User: The target is a bacterial response regulator.

Target sequence: MKTSLRALLVEDSEDDAMLVVRQLRDSGYTVTWERVETAGTMRAALDRRTWDIVICDYQLPSFDGLAALRLLHEAGLDLPVIIVSGTIGEDIAVGAMKAGAHDYLMKGQLARLAPAVERELREAASRRERRLVG

Starting minibinder: MEQTLRELMREIVELYRREPGSEELHEALRRFFRAAHRAKQDPEERAPAERIVDELEEALAAN

Computed backbone of the complex, before any changes:
Amino acid sequence: MKTSLRALLVEDSEDDAMLVVRQLRDSGYTVTWERVETAGTMRAALDRRTWDIVICDYQLPSFDGLAALRLLHEAGLDLPVIIVSGTIGEDIAVGAMKAGAHDYLMKGQLARLAPAVERELREAASRRERRLVG
Amino acid sequence: MEQTLRELMREIVELYRREPGSEELHEALRRFFRAAHRAKQDPEERAPAERIVDELEEALAAN
């Protein structure tokens, strides 16, 4: 049985975005996705439809992962955000997670992506349930 | 949850000193922030959790 997933990919490399999509599809997701690489296009994508998850490269030439996280915060969206980047040191990891990222992994570790997505989707559903009860 | 976050913070600071860049350190960071994000969903725990996150950042930057 395939699980539907709407994934917004903040990534300037089409090839890297397709690796993410392929990993999710190979893991059993039916993936609807859009790639954005600027604040303007990200904002438009968020306004156009609902998303289940954001997968974000932290280091982009004109629109870094921190700016993407701030944009989600300003929009009032409680979406899971997983950072996927070529290199992540502890200082970058702490900064991203403090800014609201829910997980992070390196592009060499994409095999870990689907388990991370599954966990964060479950946690997001739990957060929404707690808000409704409380 | 404040006690749990402080215990995780101490583990992270120790790992950062001894094994910077290690997978174990990154796993501990992920655990810490998952707990912190959950705590911030509770209005009573939000401010304590935010303070402990700031303390962790300061402890790591003190190098």
């Amino acid at each position: 049985m395939k699980t539907s997933l709407r994934a917004l990919l903040v990534e300037d490399s089409e090839d890297d975005a397709m690796l993410v999509v392929r990993q999710l599809r190979d893991s059993g997701y039916t993936v609807t996705w859009e790639r954005v690489e600027t604040a303007g296009t990200m904002r438009a994508a968020l306004d156009r439809r609902t998303w289940d998850i954001v997968i974000c490269d932290y280091q982009l030439p004109s629109f870094d992962g921190l700016a993407a996280l701030r944009l989600l915060h300003e929009a009032g969206l409680d979406l899971p955000v997983i950072i996927v980047s070529g290199t992540i040191g502890e200082d970058i990891a702490v900064g991203a997670m403090k800014a609201g990222a829910h997980d992070y992994l390196m592009k060499g570790q994409l095999a870990r992506l689907a388990p991370a997505v599954e966990r964060e989707l479950r946690e997001a559903a739990s957060r929404r349930e707690r808000r409704l009860v409380g | 949850m404040e006690q749990t976050l402080r215990e995780l913070m101490r583990e992270i600071v120790e790992l950062y000193r001894r094994e910077p860049g290690s997978e174990e350190l990154h796993e501990a960071l992920r655990r810490f922030f998952r707990a912190a994000h959950r705590a911030k969903q509770d209005p009573e725990e939000r401010a304590p959790a935010e303070r402990i996150v700031d303390e962790l950042e300061e402890a790591l930057a003190a190098n």

Model: All structures and binding outcomes here are computed predictions, not measurements.

User: What does F33I/A47E do to the binder?

Model: F33, in helix 2, rests against target V94 and M97, while A47, in helix 3, has no lasting partner. This design is predicted to bind far worse, so the start remains the incumbent. The variant cannot be placed on the target with confidence. Branched isoleucine may fit the hydrophobic patch poorly, but either change could be responsible.

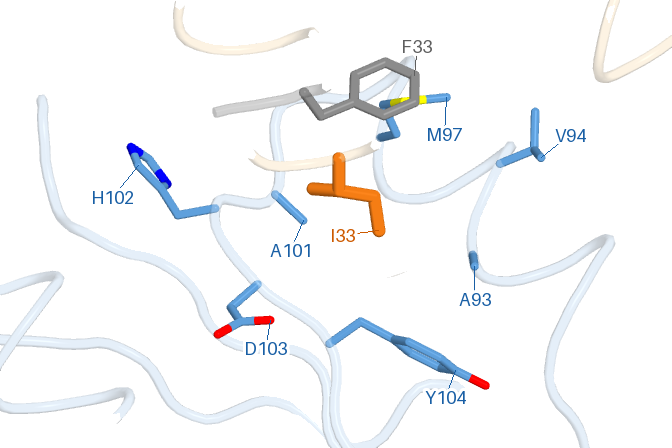
F33I is shown with the old side chain gray, the new one orange and target residues, including V94 and M97, blue. The close-ups each come from a single predicted structure, whose polar contacts are dashed; the description keeps to bonds found in a majority of the models.

User: What about Q41N?

Model: Q41, in helix 2, lies against target R127. Predicted binding is about the same, and the incumbent stays. The shorter asparagine makes no lasting contact, and binder H37 loses its hydrogen bond to the backbone of target A101, which suggests that neither interaction contributes much.

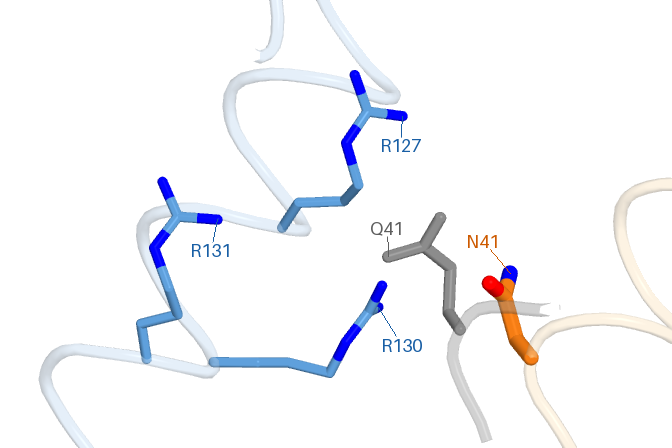
Q41N appears with target R127, R130 and R131.

User: How does L29F/R34L fare?

Model: Both are in helix 2, where L29 touches target E90 and R34 lies against target R119, another positive residue. The pair is expected to hurt greatly and is dropped. No reliable binding arrangement emerges, so contacts cannot explain the result. Any benefit from removing the charge repulsion may be outweighed by crowding from the phenylalanine ring.

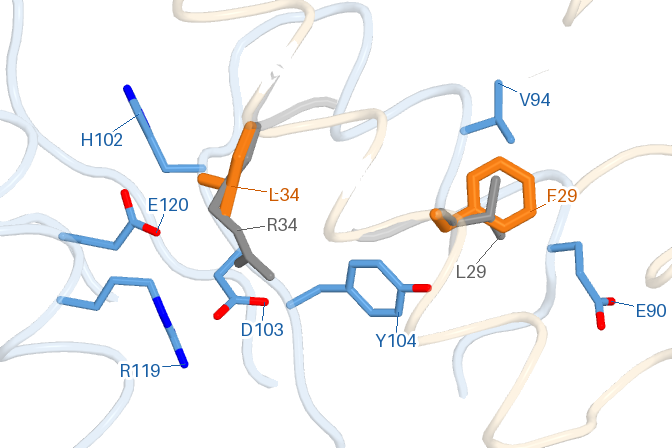
L29F/R34L is laid onto the incumbent's pose beside target E90, Y104 and R119.

User: What comes of F33I/R34E?

Model: F33 meets target V94 and M97, and R34 sits against target R119. The design is predicted to bind much worse, leaving the incumbent in place. Its position on the target is uncertain. Glutamate could in principle attract target R119, so the recurring isoleucine is a suspect, but its effect is not isolated.

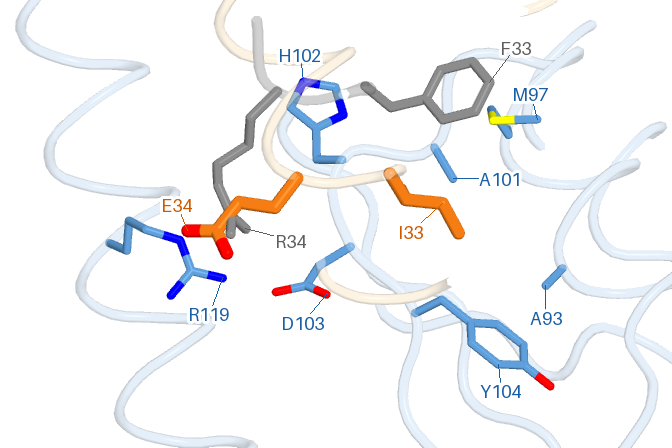
F33I/R34E is shown near target M97, D103 and R119.

User: And F33L on its own?

Model: This replaces the ring that meets target V94 and M97. It is predicted to impair binding, so F33 stays. Leucine contacts target M97, H102 and D103. Binder L29 gains target Y104 as binder H26 stops packing there, binder F32 reaches target M97, and binder H37 shifts its hydrogen bond from target A101 to H102. Despite the new contacts, a short, branched side chain may fill this site less well.

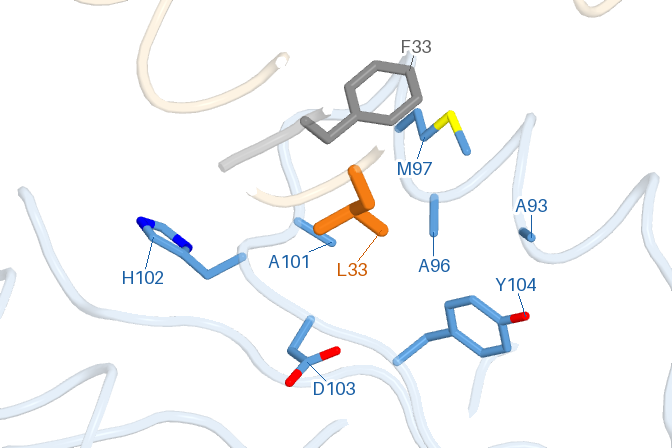
F33L is shown among target M97, H102 and D103.

User: What happens with R30I?

Model: R30, in helix 2, forms a salt bridge with target D103, and both touches target Y104 and hydrogen-bonds to its backbone, though the positive target R112 is close. The design is predicted to bind worse and is set aside. Isoleucine merely leans on target D103. Binder H26 loses its contact with target E90 and its hydrogen bond to Y104, and binder H37 its bond to target A101. Arginine's polar interactions probably outweigh the nearby repulsion.

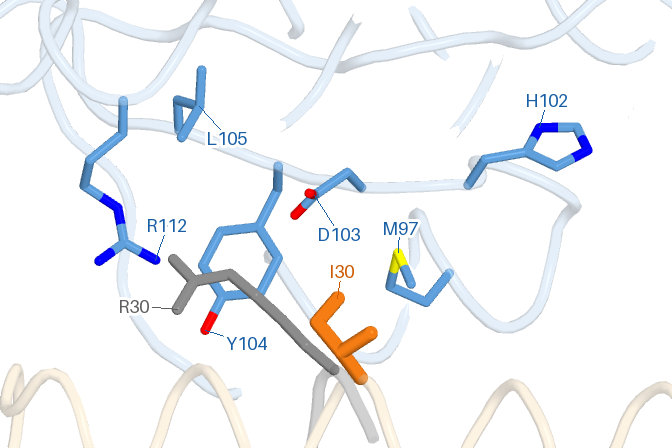
R30I appears beside target D103, Y104 and R112.

User: What does F32M/F33M do?

Model: In helix 2, F32 has no consistent partner, and F33 meets target V94 and M97. The pair is predicted to improve binding, and this design becomes the incumbent. M32 touches target M97, while M33 reaches across target A96, M97, A101, H102, D103 and Y104. Binder V53 also gains target M97, and binder H26, L29 and H37 rearrange as they do with F33L. Flexible, unbranched methionine may follow this surface better than a rigid ring or a branched chain, though neither change is tested alone.

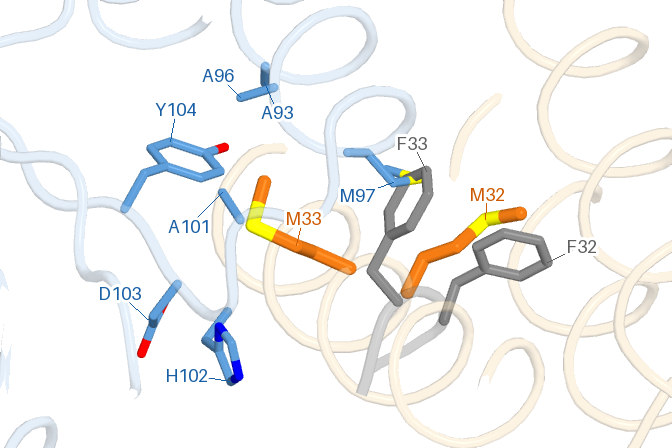
F32M/F33M is drawn with target A96, M97, H102 and Y104.

User: How about G21D/K40Y?

Model: G21, in a loop, hydrogen-bonds through its backbone to target E90, and K40, in helix 2, bonds to the backbone of target M97. Together the changes are expected to hurt, so neither is kept. Y40 preserves its bond and adds target G100, but D21 only grazes target I88. Binder L29 and L60 gain target A93 and E90, respectively, while binder H26 loses a backbone hydrogen bond with target Y104. An acidic loop residue may be unwelcome so near target E90.

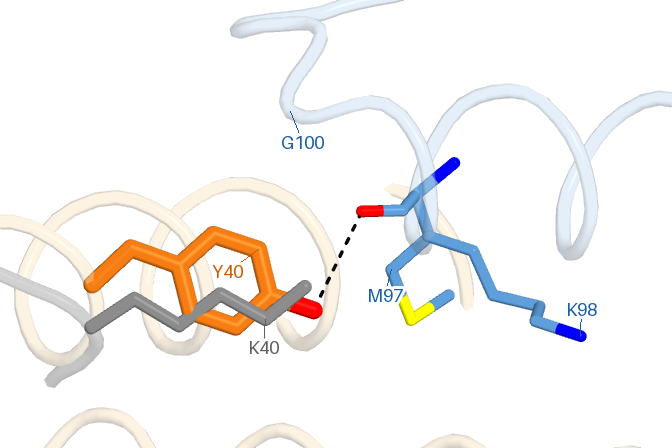
K40Y appears with target M97, K98 and G100.

User: What is the effect of L25R/E27D?

Model: In helix 2, L25 rests on target E90, and E27 forms a salt bridge with target R112. This design is predicted to bind far worse, and the incumbent holds. R25 adds a salt bridge to target E90, and D27 still pairs with R112. However, binder G21 loses its bond to target E90, and binder H26 its hydrogen bonds to target Y104. The new charge pair may come at the price of shifting the helix.

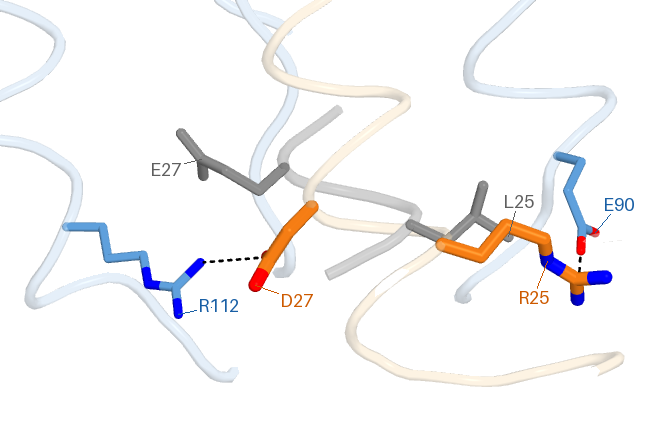
L25R/E27D is shown with target E90 and R112.

User: And Y16H/R34Y?

Model: Y16, in helix 1, lies against target E90. In the incumbent, R34 bridges to target D103 while still touching R119. The changes are predicted to impair binding and are discarded. H16 scarcely reaches target E90, and Y34 turns to target E123, touching it and forming a hydrogen bond. Binder H26 trades target M106 for I88, and binder L29 trades target Y104 for A93. The new bond probably fails to repay the lost salt bridge and packing.

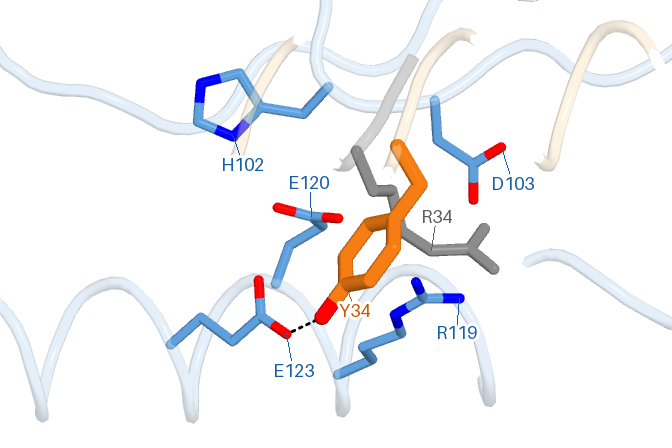
R34Y is drawn beside target D103, R119 and E123.

User: What does L29W do?

Model: L29 now touches target E90 and Y104. Tryptophan is expected to hurt severely, so leucine stays. W29 spreads over target E90, A93, V94 and M97, and binder A36 reaches M97 too. Yet binder G21 and L25 let go of target E90, and binder H26 loses its backbone bond with target Y104. The large ring seems to wedge the start of helix 2 away, which would also fit the result for L29F/R34L.

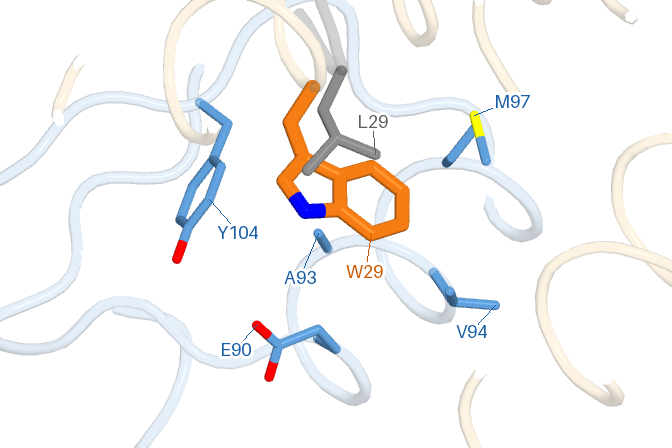
L29W appears among target E90, A93, V94 and M97.

User: How does H26F/M33A fare?

Model: H26, in helix 2, hydrogen-bonds to target Y104 and touches M106, while M33 covers the patch around target M97 and H102. The design is predicted to bind much worse and is not kept. F26 lies against target Y104, L105 and M106 without hydrogen bonds, and A33 only brushes target M97. Lost polar bonds and an emptied patch are both plausible causes, and they cannot be separated here.

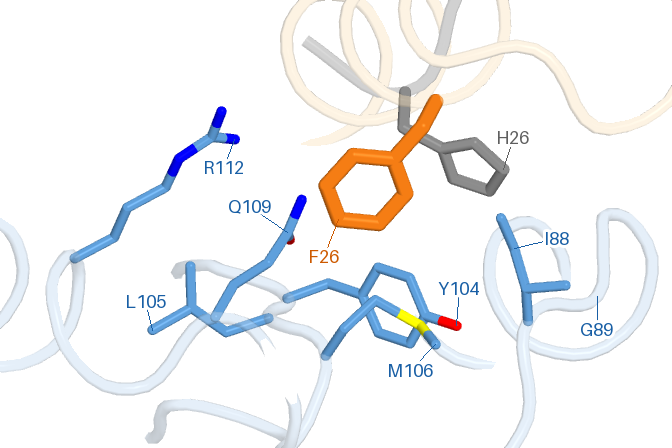
H26F is shown with target Y104, L105 and M106.

User: What about H37S?

Model: H37, in helix 2, presses against target H102 and hydrogen-bonds to it. The change is expected to help, and S37 joins the incumbent. Serine keeps the hydrogen bond without the packing. A small polar group may relieve crowding beside the target histidine.

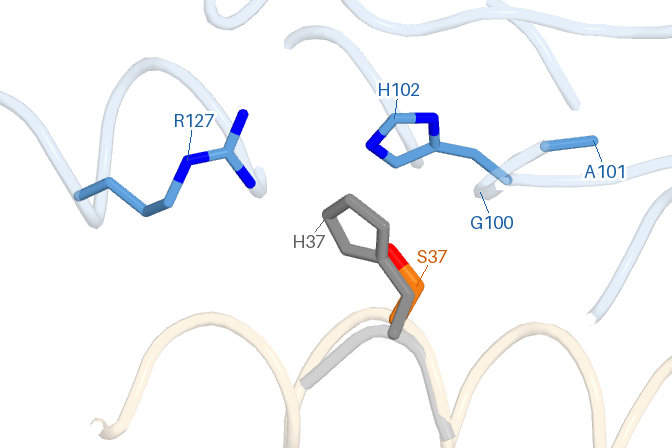
H37S appears near target G100, A101 and H102.

User: What happens with P43A/N63Q?

Model: P43 sits in the loop after helix 2 and N63 at the binder's C-terminus, neither in regular contact with the target. The design is predicted to bind better and becomes the incumbent. The new residues make no lasting contact either, so the interface does not explain the gain. Replacing proline might let the loop relax, but that is speculation, and either change could matter.

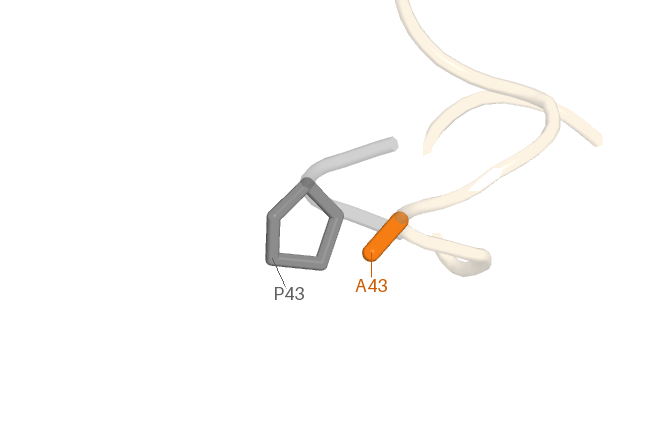
P43A is shown with no target residue close enough to draw.

User: And E27G/Q41M?

Model: E27 pairs with target R112, and Q41 lies against target R127. These changes are predicted to impair binding greatly, so the incumbent stands. M41 still touches target R127, but glycine gives up the salt bridge. Binder R30 loses its bond to the backbone of target Y104, and binder E57 stops packing against target K98. Binder H26 shifts its packing from target M106 to Y104, and binder E23 bonds to target Q109. Glycine is the likelier cause, since it also tends to destabilize helices, though it is not tested alone.

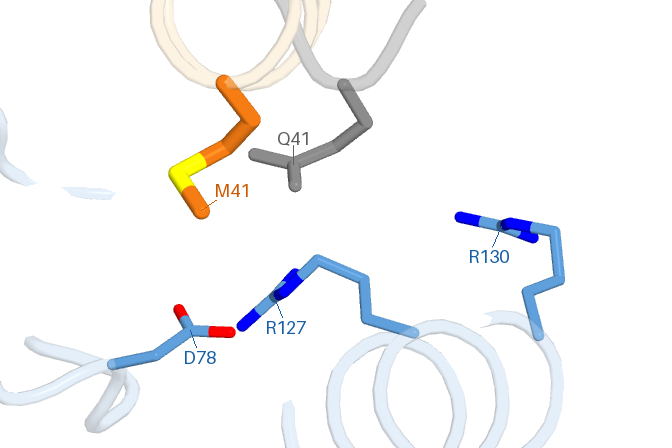
Q41M is drawn with target D78, R127 and R130.

User: What does R30D/D54Y do?

Model: R30 engages target D103 and Y104, while D54, in helix 3, forms a salt bridge with target K98. The pair is expected to hurt badly and is dropped. The variant has no dependable placement, so its contacts are unknown. Presumably both salt bridges vanish, and the new aspartate may repel target D103.

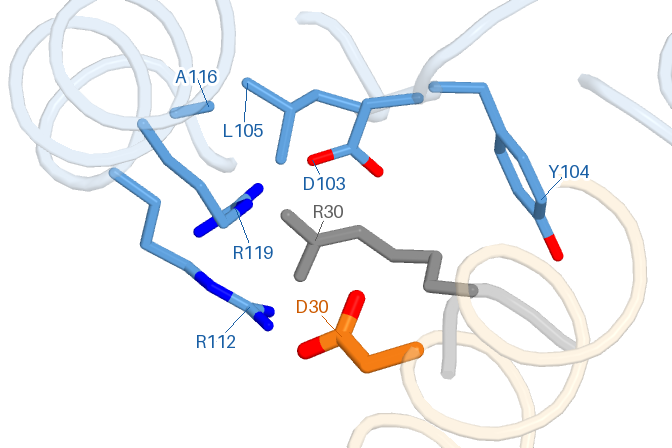
R30D is laid onto the incumbent's pose near target D103, Y104 and R112.

User: Which design is best overall?

Model: The incumbent, carrying F32M/F33M/H37S/P43A/N63Q, is predicted to bind far better than the start, with a confidently modelled interface.

Final sequence: MEQTLRELMREIVELYRREPGSEELHEALRRMMRAASRAKQDAEERAPAERIVDELEEALAAQ

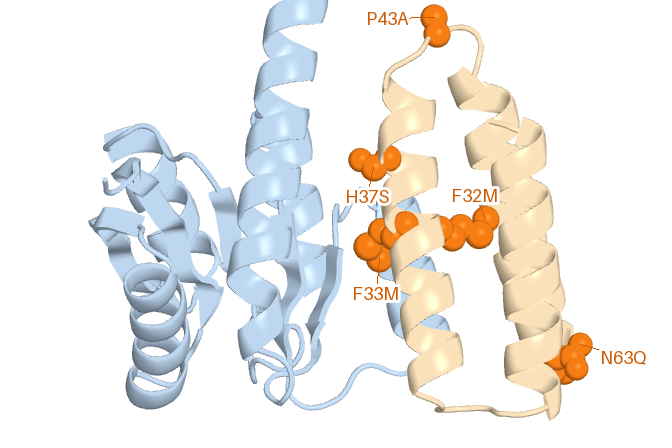
The final complex shows the target pale blue and the binder pale orange, with side chains that differ from the start as orange spheres.

User: What does this target want from a binder?

Model: The predictions favor an interface carried by binder helix 2. At its center, they prefer flexible methionines at 32 and 33 over target M97 and its neighbors, with a moderately sized leucine at 29. Around these they favor polar partners: H26 bonding to target Y104, R30 and R34 pairing with target D103, and E27 with target R112. Serine is preferred to histidine at 37, although its hydrogen bond is not among the final design's steady contacts. On the flanks, binder Y16, G21 and L25 meet target E90, while helix 3 offers hydrophobic V53 and L56 to target M97 and acidic D54 and E57 to target K98.

The predictions disfavor tryptophan at 29, isoleucine at 30 and leucine at 33. Paired changes also caution, less certainly, against isoleucine or alanine at 33, glycine at 27, phenylalanine at 26 and aspartate at 21 or 30. Overall, they favor preserving the hydrogen bonds to target E90 and Y104 over adding contacts that displace them.